Designing a minibinder against a Rhizobium Aha1 family protein

The target is a putative Activator of Hsp90 ATPase 1 family protein from Rhizobium. Its site presents a strand with backbone groups available for hydrogen bonding, beside a helix where nonpolar and charged side chains mingle. A binder must replace the water on that backbone while accommodating charges of both signs. All structures and outcomes here were computed with a model, and none was measured.

Target sequence: MNSDQLHTLVPSEIRMVRVFAATPEVIFKAWTDPEIMVEWMGPKGFRCVPDKLELRVGGAHRACLISPDGENHWVAGRYLEIDPPSRLRFTHHWEQSDGGISPETIVTVDLVALGGSTEMTFHQGPFSSEASRDGHTGGWQQTFERLALLLERQIEKDR

Starting binder, 92 residues: MVRIRGRVDGREVEVEERIEPDEDDPDYVARVYTVYLADGTIRVGVLRGRADEIPDDVRDAFAAVRRAVEAGSPEVEARARALADAVVAARR

Modelled complex:
Amino acid sequence: MNSDQLHTLVPSEIRMVRVFAATPEVIFKAWTDPEIMVEWMGPKGFRCVPDKLELRVGGAHRACLISPDGENHWVAGRYLEIDPPSRLRFTHHWEQSDGGISPETIVTVDLVALGGSTEMTFHQGPFSSEASRDGHTGGWQQTFERLALLLERQIEKDR
Amino acid sequence: MVRIRGRVDGREVEVEERIEPDEDDPDYVARVYTVYLADGTIRVGVLRGRADEIPDDVRDAFAAVRRAVEAGSPEVEARARALADAVVAARR
Repeated sequence: MNSDQLHTLVPSEIRMVRVFAATPEVIFKAWTDPEIMVEWMGPKGFRCVPDKLELRVGGAHRACLISPDGENHWVAGRYLEIDPPSRLRFTHHWEQSDGGISPETIVTVDLVALGGSTEMTFHQGPFSSEASRDGHTGGWQQTFERLALLLERQIEKDR
Repeated sequence: MVRIRGRVDGREVEVEERIEPDEDDPDYVARVYTVYLADGTIRVGVLRGRADEIPDDVRDAFAAVRRAVEAGSPEVEARARALADAVVAARR
């Protein structure tokens, strides 16, 4: 095995740690309730239209993320682990216009209580390229800002 | 925006502070702290409050991350965790 092959075989992954102003139970529900998911899932300006959310191990998830210019981006996969309120794992791919799918990755969401807040650790991988990982990183950063704002609105309503 | 880049063992590290004003009250802001660690982990912390006030603990912890990034110090991760702790403490 030469050095080029060794570098090519090292997987590219996202690991992002963020604190949200809500309990693990609230955040877990935001990830698993389609009525909440529509309010935050997707980069800025995208609209989320859930199709399937079969919340059981082996169950399907599928949603359309509609870009600001009206393009449909279908995301899908299956649940691998469902441990409320602390862990969710699922496969993740994009459906392609030719009927195929993008290379599959695994998303892991870990939620740890931190006083009245939660430390969320988000992991996704392996990516087939650093470009794909970086594009997903940007998308998730914007998506998690929307989640943070949603959760903060809930706190303001309770006052 | 403040953005500082450095390297630890040949891997890029970075810290940034982004300040986003509230749409209704320009004296109220979100301070978004993002630390890109050498192992590829991204730590994000958000503190909301008045634009002209930053808690001493958060200011000091951010400064420590900046110094570690500038120096290429292996302490960047420990300092990033301390910044996250300071942000959480400031919310209380």

In the starting model, binder strand 4 paired with the target strand through backbone hydrogen bonds from I42 and V44 to target R15 and V17. Each round mutated the parent, meaning the best design so far. Mutations always refer to the binder.

Round 1. G40S sent computed binding down. The glycine, on strand 4, had only grazed target R15, and the serine variant could not be placed with confidence. Contacts do not explain this, though the backbone may need glycine's conformational freedom.

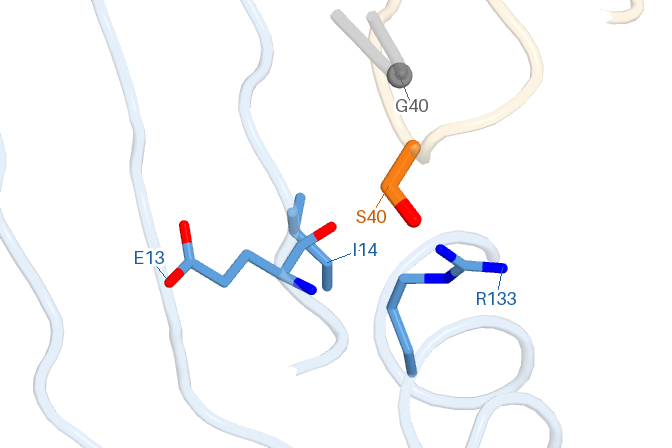
G40S laid onto the earlier design's pose near target E13, I14 and R133, with the old side chain gray, the new one orange and target residues blue. Here and below, any dashes link polar atoms that lie close in one sampled model; the description keeps to bonds found in a majority of the models.

Round 2. With V44A, computed binding went up sharply, and the variant became the parent. Like valine, this strand 4 alanine hydrogen-bonded through its backbone to target V17 and lay against R18. The pose shifted, however: binder E20 formed a salt bridge with target K44, and binder V46 reached target L149. Removing the branched side chain probably let the surfaces settle together.

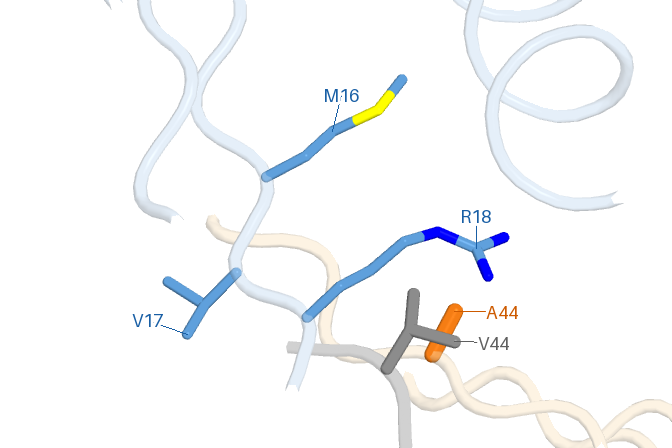
V44A beside target M16, V17 and R18.

Round 3. D39E+R43S+A44D came out far behind in the prediction, with no reliable pose. Loop residue D39 had been marginal, but R43 had covered target V17 and paired with target E119. Losing that arginine or placing a charge at 44 could each be responsible.

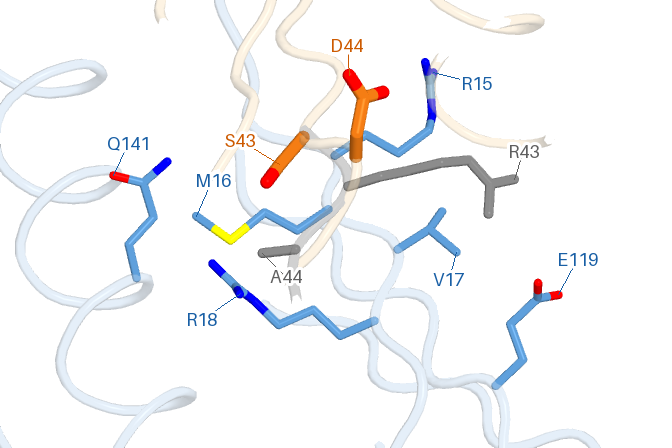
R43S+A44D with target R15, M16, V17, R18, E119 and Q141.

Round 4. A44E lowered computed binding. Glutamate kept the backbone bond and made a salt bridge with target R18, but the pose moved. The binder lost its ion pair with target K44 and the contacts of V32 and V46 with the target helix. The new bridge apparently did not repay the disturbed fit.

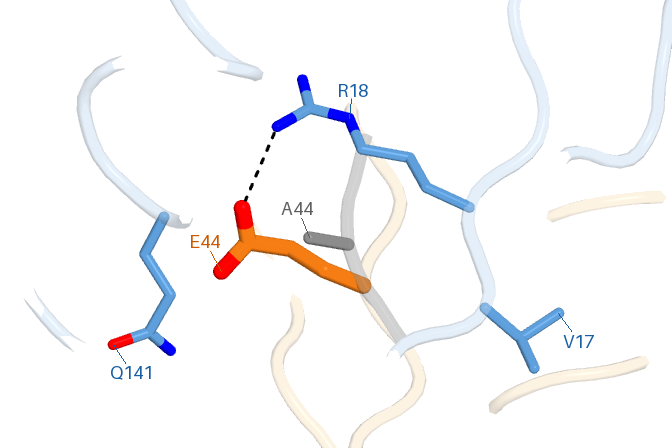
A44E with target V17, R18 and Q141.

Round 5. D24E+A38P+D85H came out ahead in the prediction and was carried forward. In its loop, the longer E24 rested against target R153, which aspartate had only brushed, and neighboring E23 gained a salt bridge with target K44. H85, on helix 2, just reached target L114, while loop position 38 stayed clear. Although A44 slipped off target R18, the combination gained overall; no single mutation can be credited.

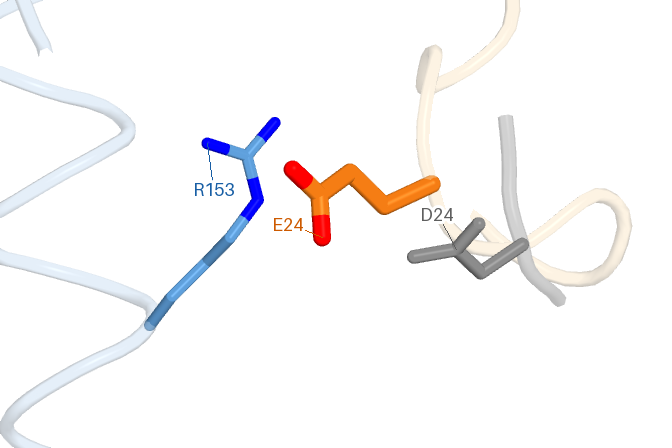
D24E next to target R153.

Round 6. Computed binding went down steeply with T41E+R43K+R92Y, and no dependable pose emerged. In the parent, T41 had hydrogen-bonded to target R15, R43 had bridged to E119, and the backbone of terminal R92 had bonded to R159. Keeping a positive charge at 43 was not enough to rescue this combination.

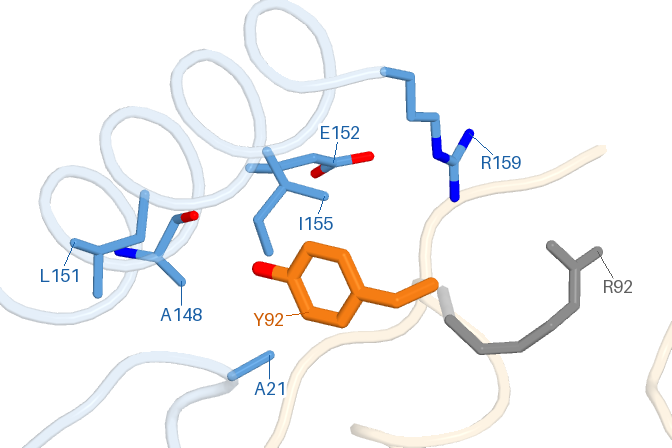
R92Y with target A21, A148, L151, E152, I155 and R159.

Round 7. E20D+A44N+R48K fell behind the parent in the prediction. On strand 2, the shorter D20 lost target K44 yet stayed near the like-charged E145. On strand 4, K48 gave up arginine's salt bridge with target E156 and most of its contact with L149. N44 lay against target R18, but binder Y36 lost its hydrogen bond to target Q141. Preserving charge did not preserve the ion pairs.

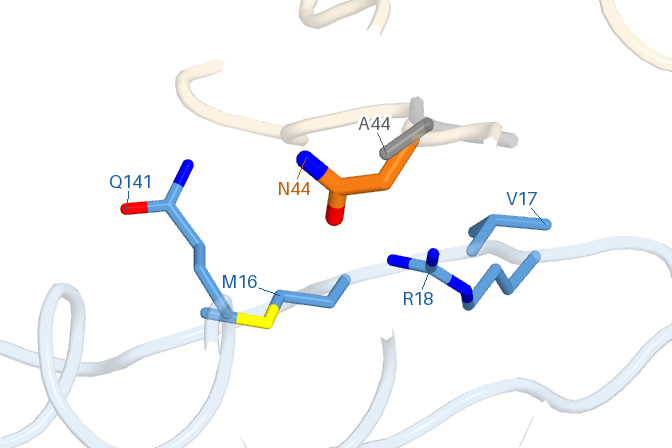
A44N with target M16, V17, R18 and Q141.

Round 8. For E23K+A84P+R91M, computed binding went down. Reversing the charge at 23 ended the salt bridge with target K44. On helix 2, M91 still touched target A21 and E152, but lost I155 and could not form an ion pair with E152. P84 remained marginal, although proline may strain a helix. A new backbone bond from A44 to target V19 did not compensate.

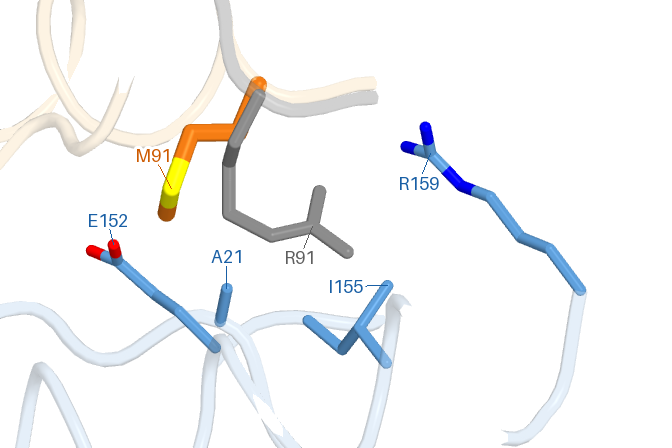
R91M with target A21, E152, I155 and R159.

Round 9. I42M+R43Y+A84D finished far behind in the prediction. M42 kept the strand pairing and reached target Q141, while binder Y36 lost its bond to that residue. Y43 covered target V17 but forfeited the E119 salt bridge. D84 pressed a carboxylate against nonpolar target V19, probably at a cost in lost hydration.

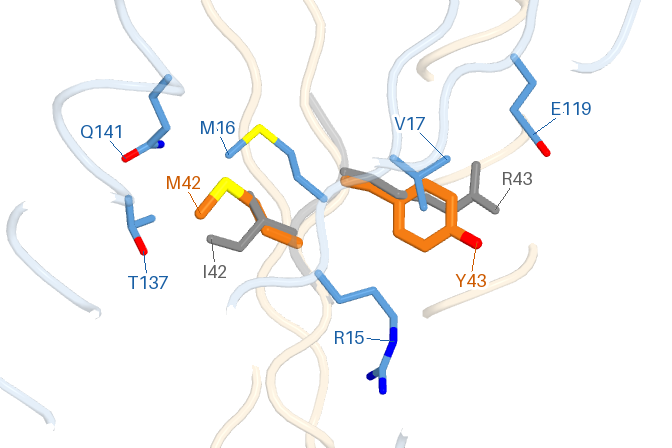
I42M+R43Y with target R15, M16, V17, E119, T137 and Q141.

Round 10. A44Q+V88W+R92Q drove computed binding far down. Q44 added a hydrogen bond to target R18. On helix 2, the bulky W88 touched target S117 but lost F20, and the backbone bonds from binder 91 and 92 to target R159 disappeared. Crowding at 44 or 88 is a plausible cause.

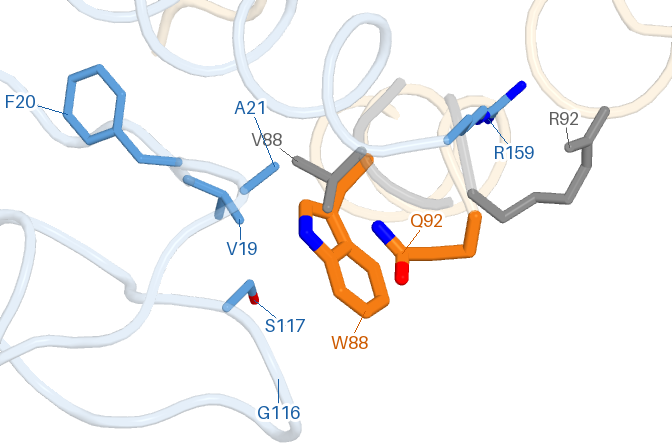
V88W+R92Q with target V19, F20, A21, G116, S117 and R159.

Round 11. Computed binding went up with I19V+G45V+A84G, which became the parent. On strand 4, G45 had only skimmed target R18, whereas V45 packed against target V19. Valine suits both a strand and a nonpolar neighbor, and G84 may have made room for it, but these effects were not separated. Binder position 19 stayed outside the interface. Elsewhere, A44 regained target R18, V88 reached S117, and R91 left I155.

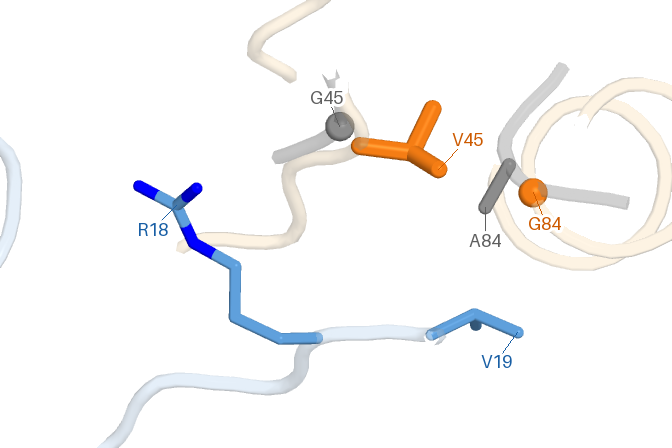
G45V+A84G beside target R18 and V19.

Round 12. Y36T+T41D+R92W put the design far behind in the prediction. On strand 3, the short T36 no longer reached target Q141. D41 traded threonine's hydrogen bond to target R15 for a salt bridge. W92 lay against target G116, and binder V88 lost target F20 and A21. As in round 4, added ion pairing did not secure a gain.

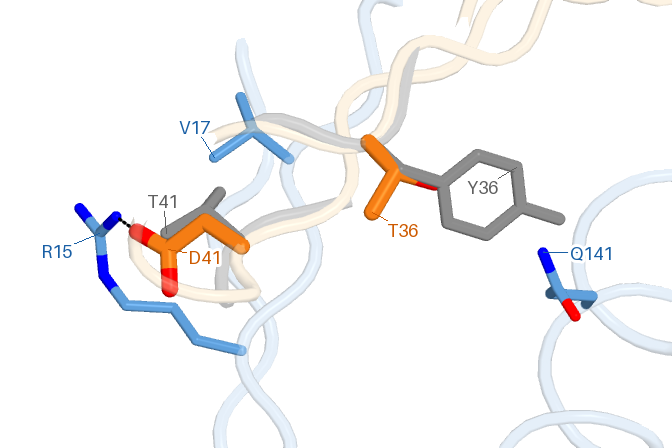
T41D+Y36T with target R15, V17 and Q141.

Round 13. R91K left computed binding essentially unchanged, and the parent was kept. Lysine reproduced the contact with target A21, the salt bridge with E152 and the backbone bond to R159. Either long cation seems to serve here.

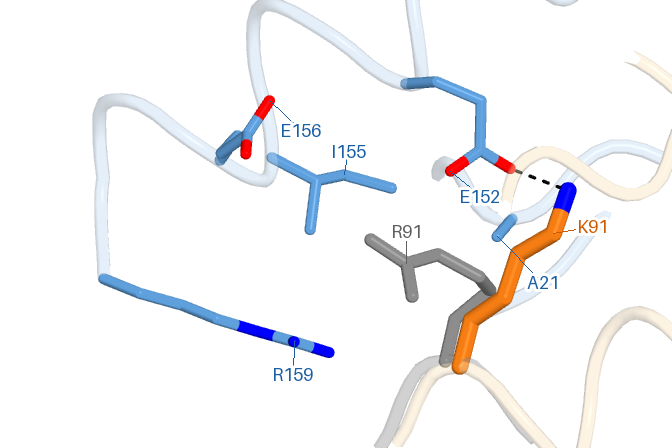
R91K with target A21, E152, I155, E156 and R159.

Round 14. E24R+I42L+G84Q came out level in the prediction and was not adopted. R24 faced the like charge of target R153 but found a new partner in target E39. L42 preserved the strand pairing and touched target M16 and Q141. Q84 lay against target V19 and hydrogen-bonded to the V17 backbone, while binder V46 lost target L149. Gains and losses may have canceled.

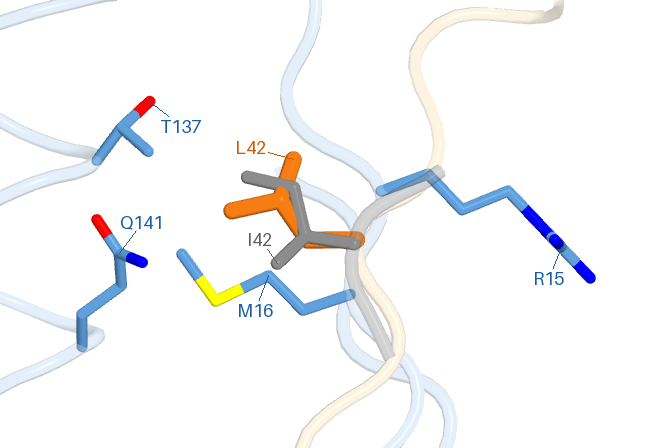
I42L with target R15, M16, T137 and Q141.

Round 15. With E24S, computed binding held about steady, and the parent stayed. Serine gave up the salt bridge with target R153 and most of the contact, suggesting that this ion pair contributed little.

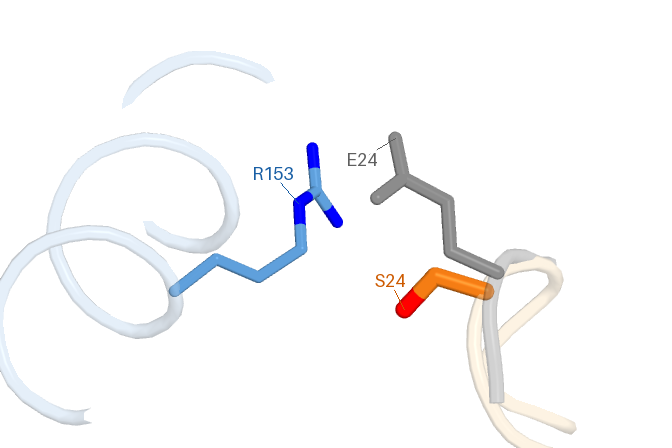
E24S next to target R153.

The best design was the one from round 11, carrying I19V+D24E+A38P+V44A+G45V+A84G+D85H. It came out far ahead of the start in the prediction, with a confidently modelled interface.

Final binder: MVRIRGRVDGREVEVEERVEPDEEDPDYVARVYTVYLPDGTIRAVVLRGRADEIPDDVRDAFAAVRRAVEAGSPEVEARARALGHAVVAARR

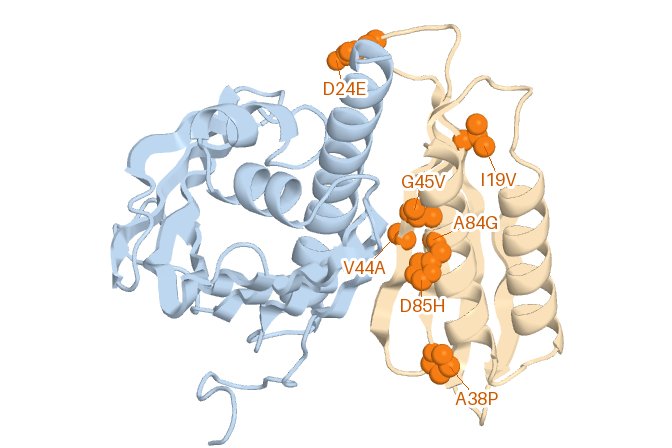
The whole final complex, with the target pale blue, the binder pale orange and side chains that differ from the start as orange spheres.

For this target, the predictions favor backbone pairing from binder 42 and 44 to target R15 and V17, with alanine at 44 and glycine retained at 40. Around this pairing, they favor compact nonpolar side chains: V45 and V88 on target V19, and V46 on target A148 and L149.

The favored polar contacts are binder T41 with target R15, R43 with E119, Y36 with Q141, the acids at 20 and 23 with K44, and arginine or lysine at 91 with E152. Most of this evidence comes from combined mutations, so individual contributions remain uncertain. Position 24 appears tolerant. The predictions argue against anything larger than alanine at 44, against replacing R43, and against adding a salt bridge at the expense of the surrounding fit.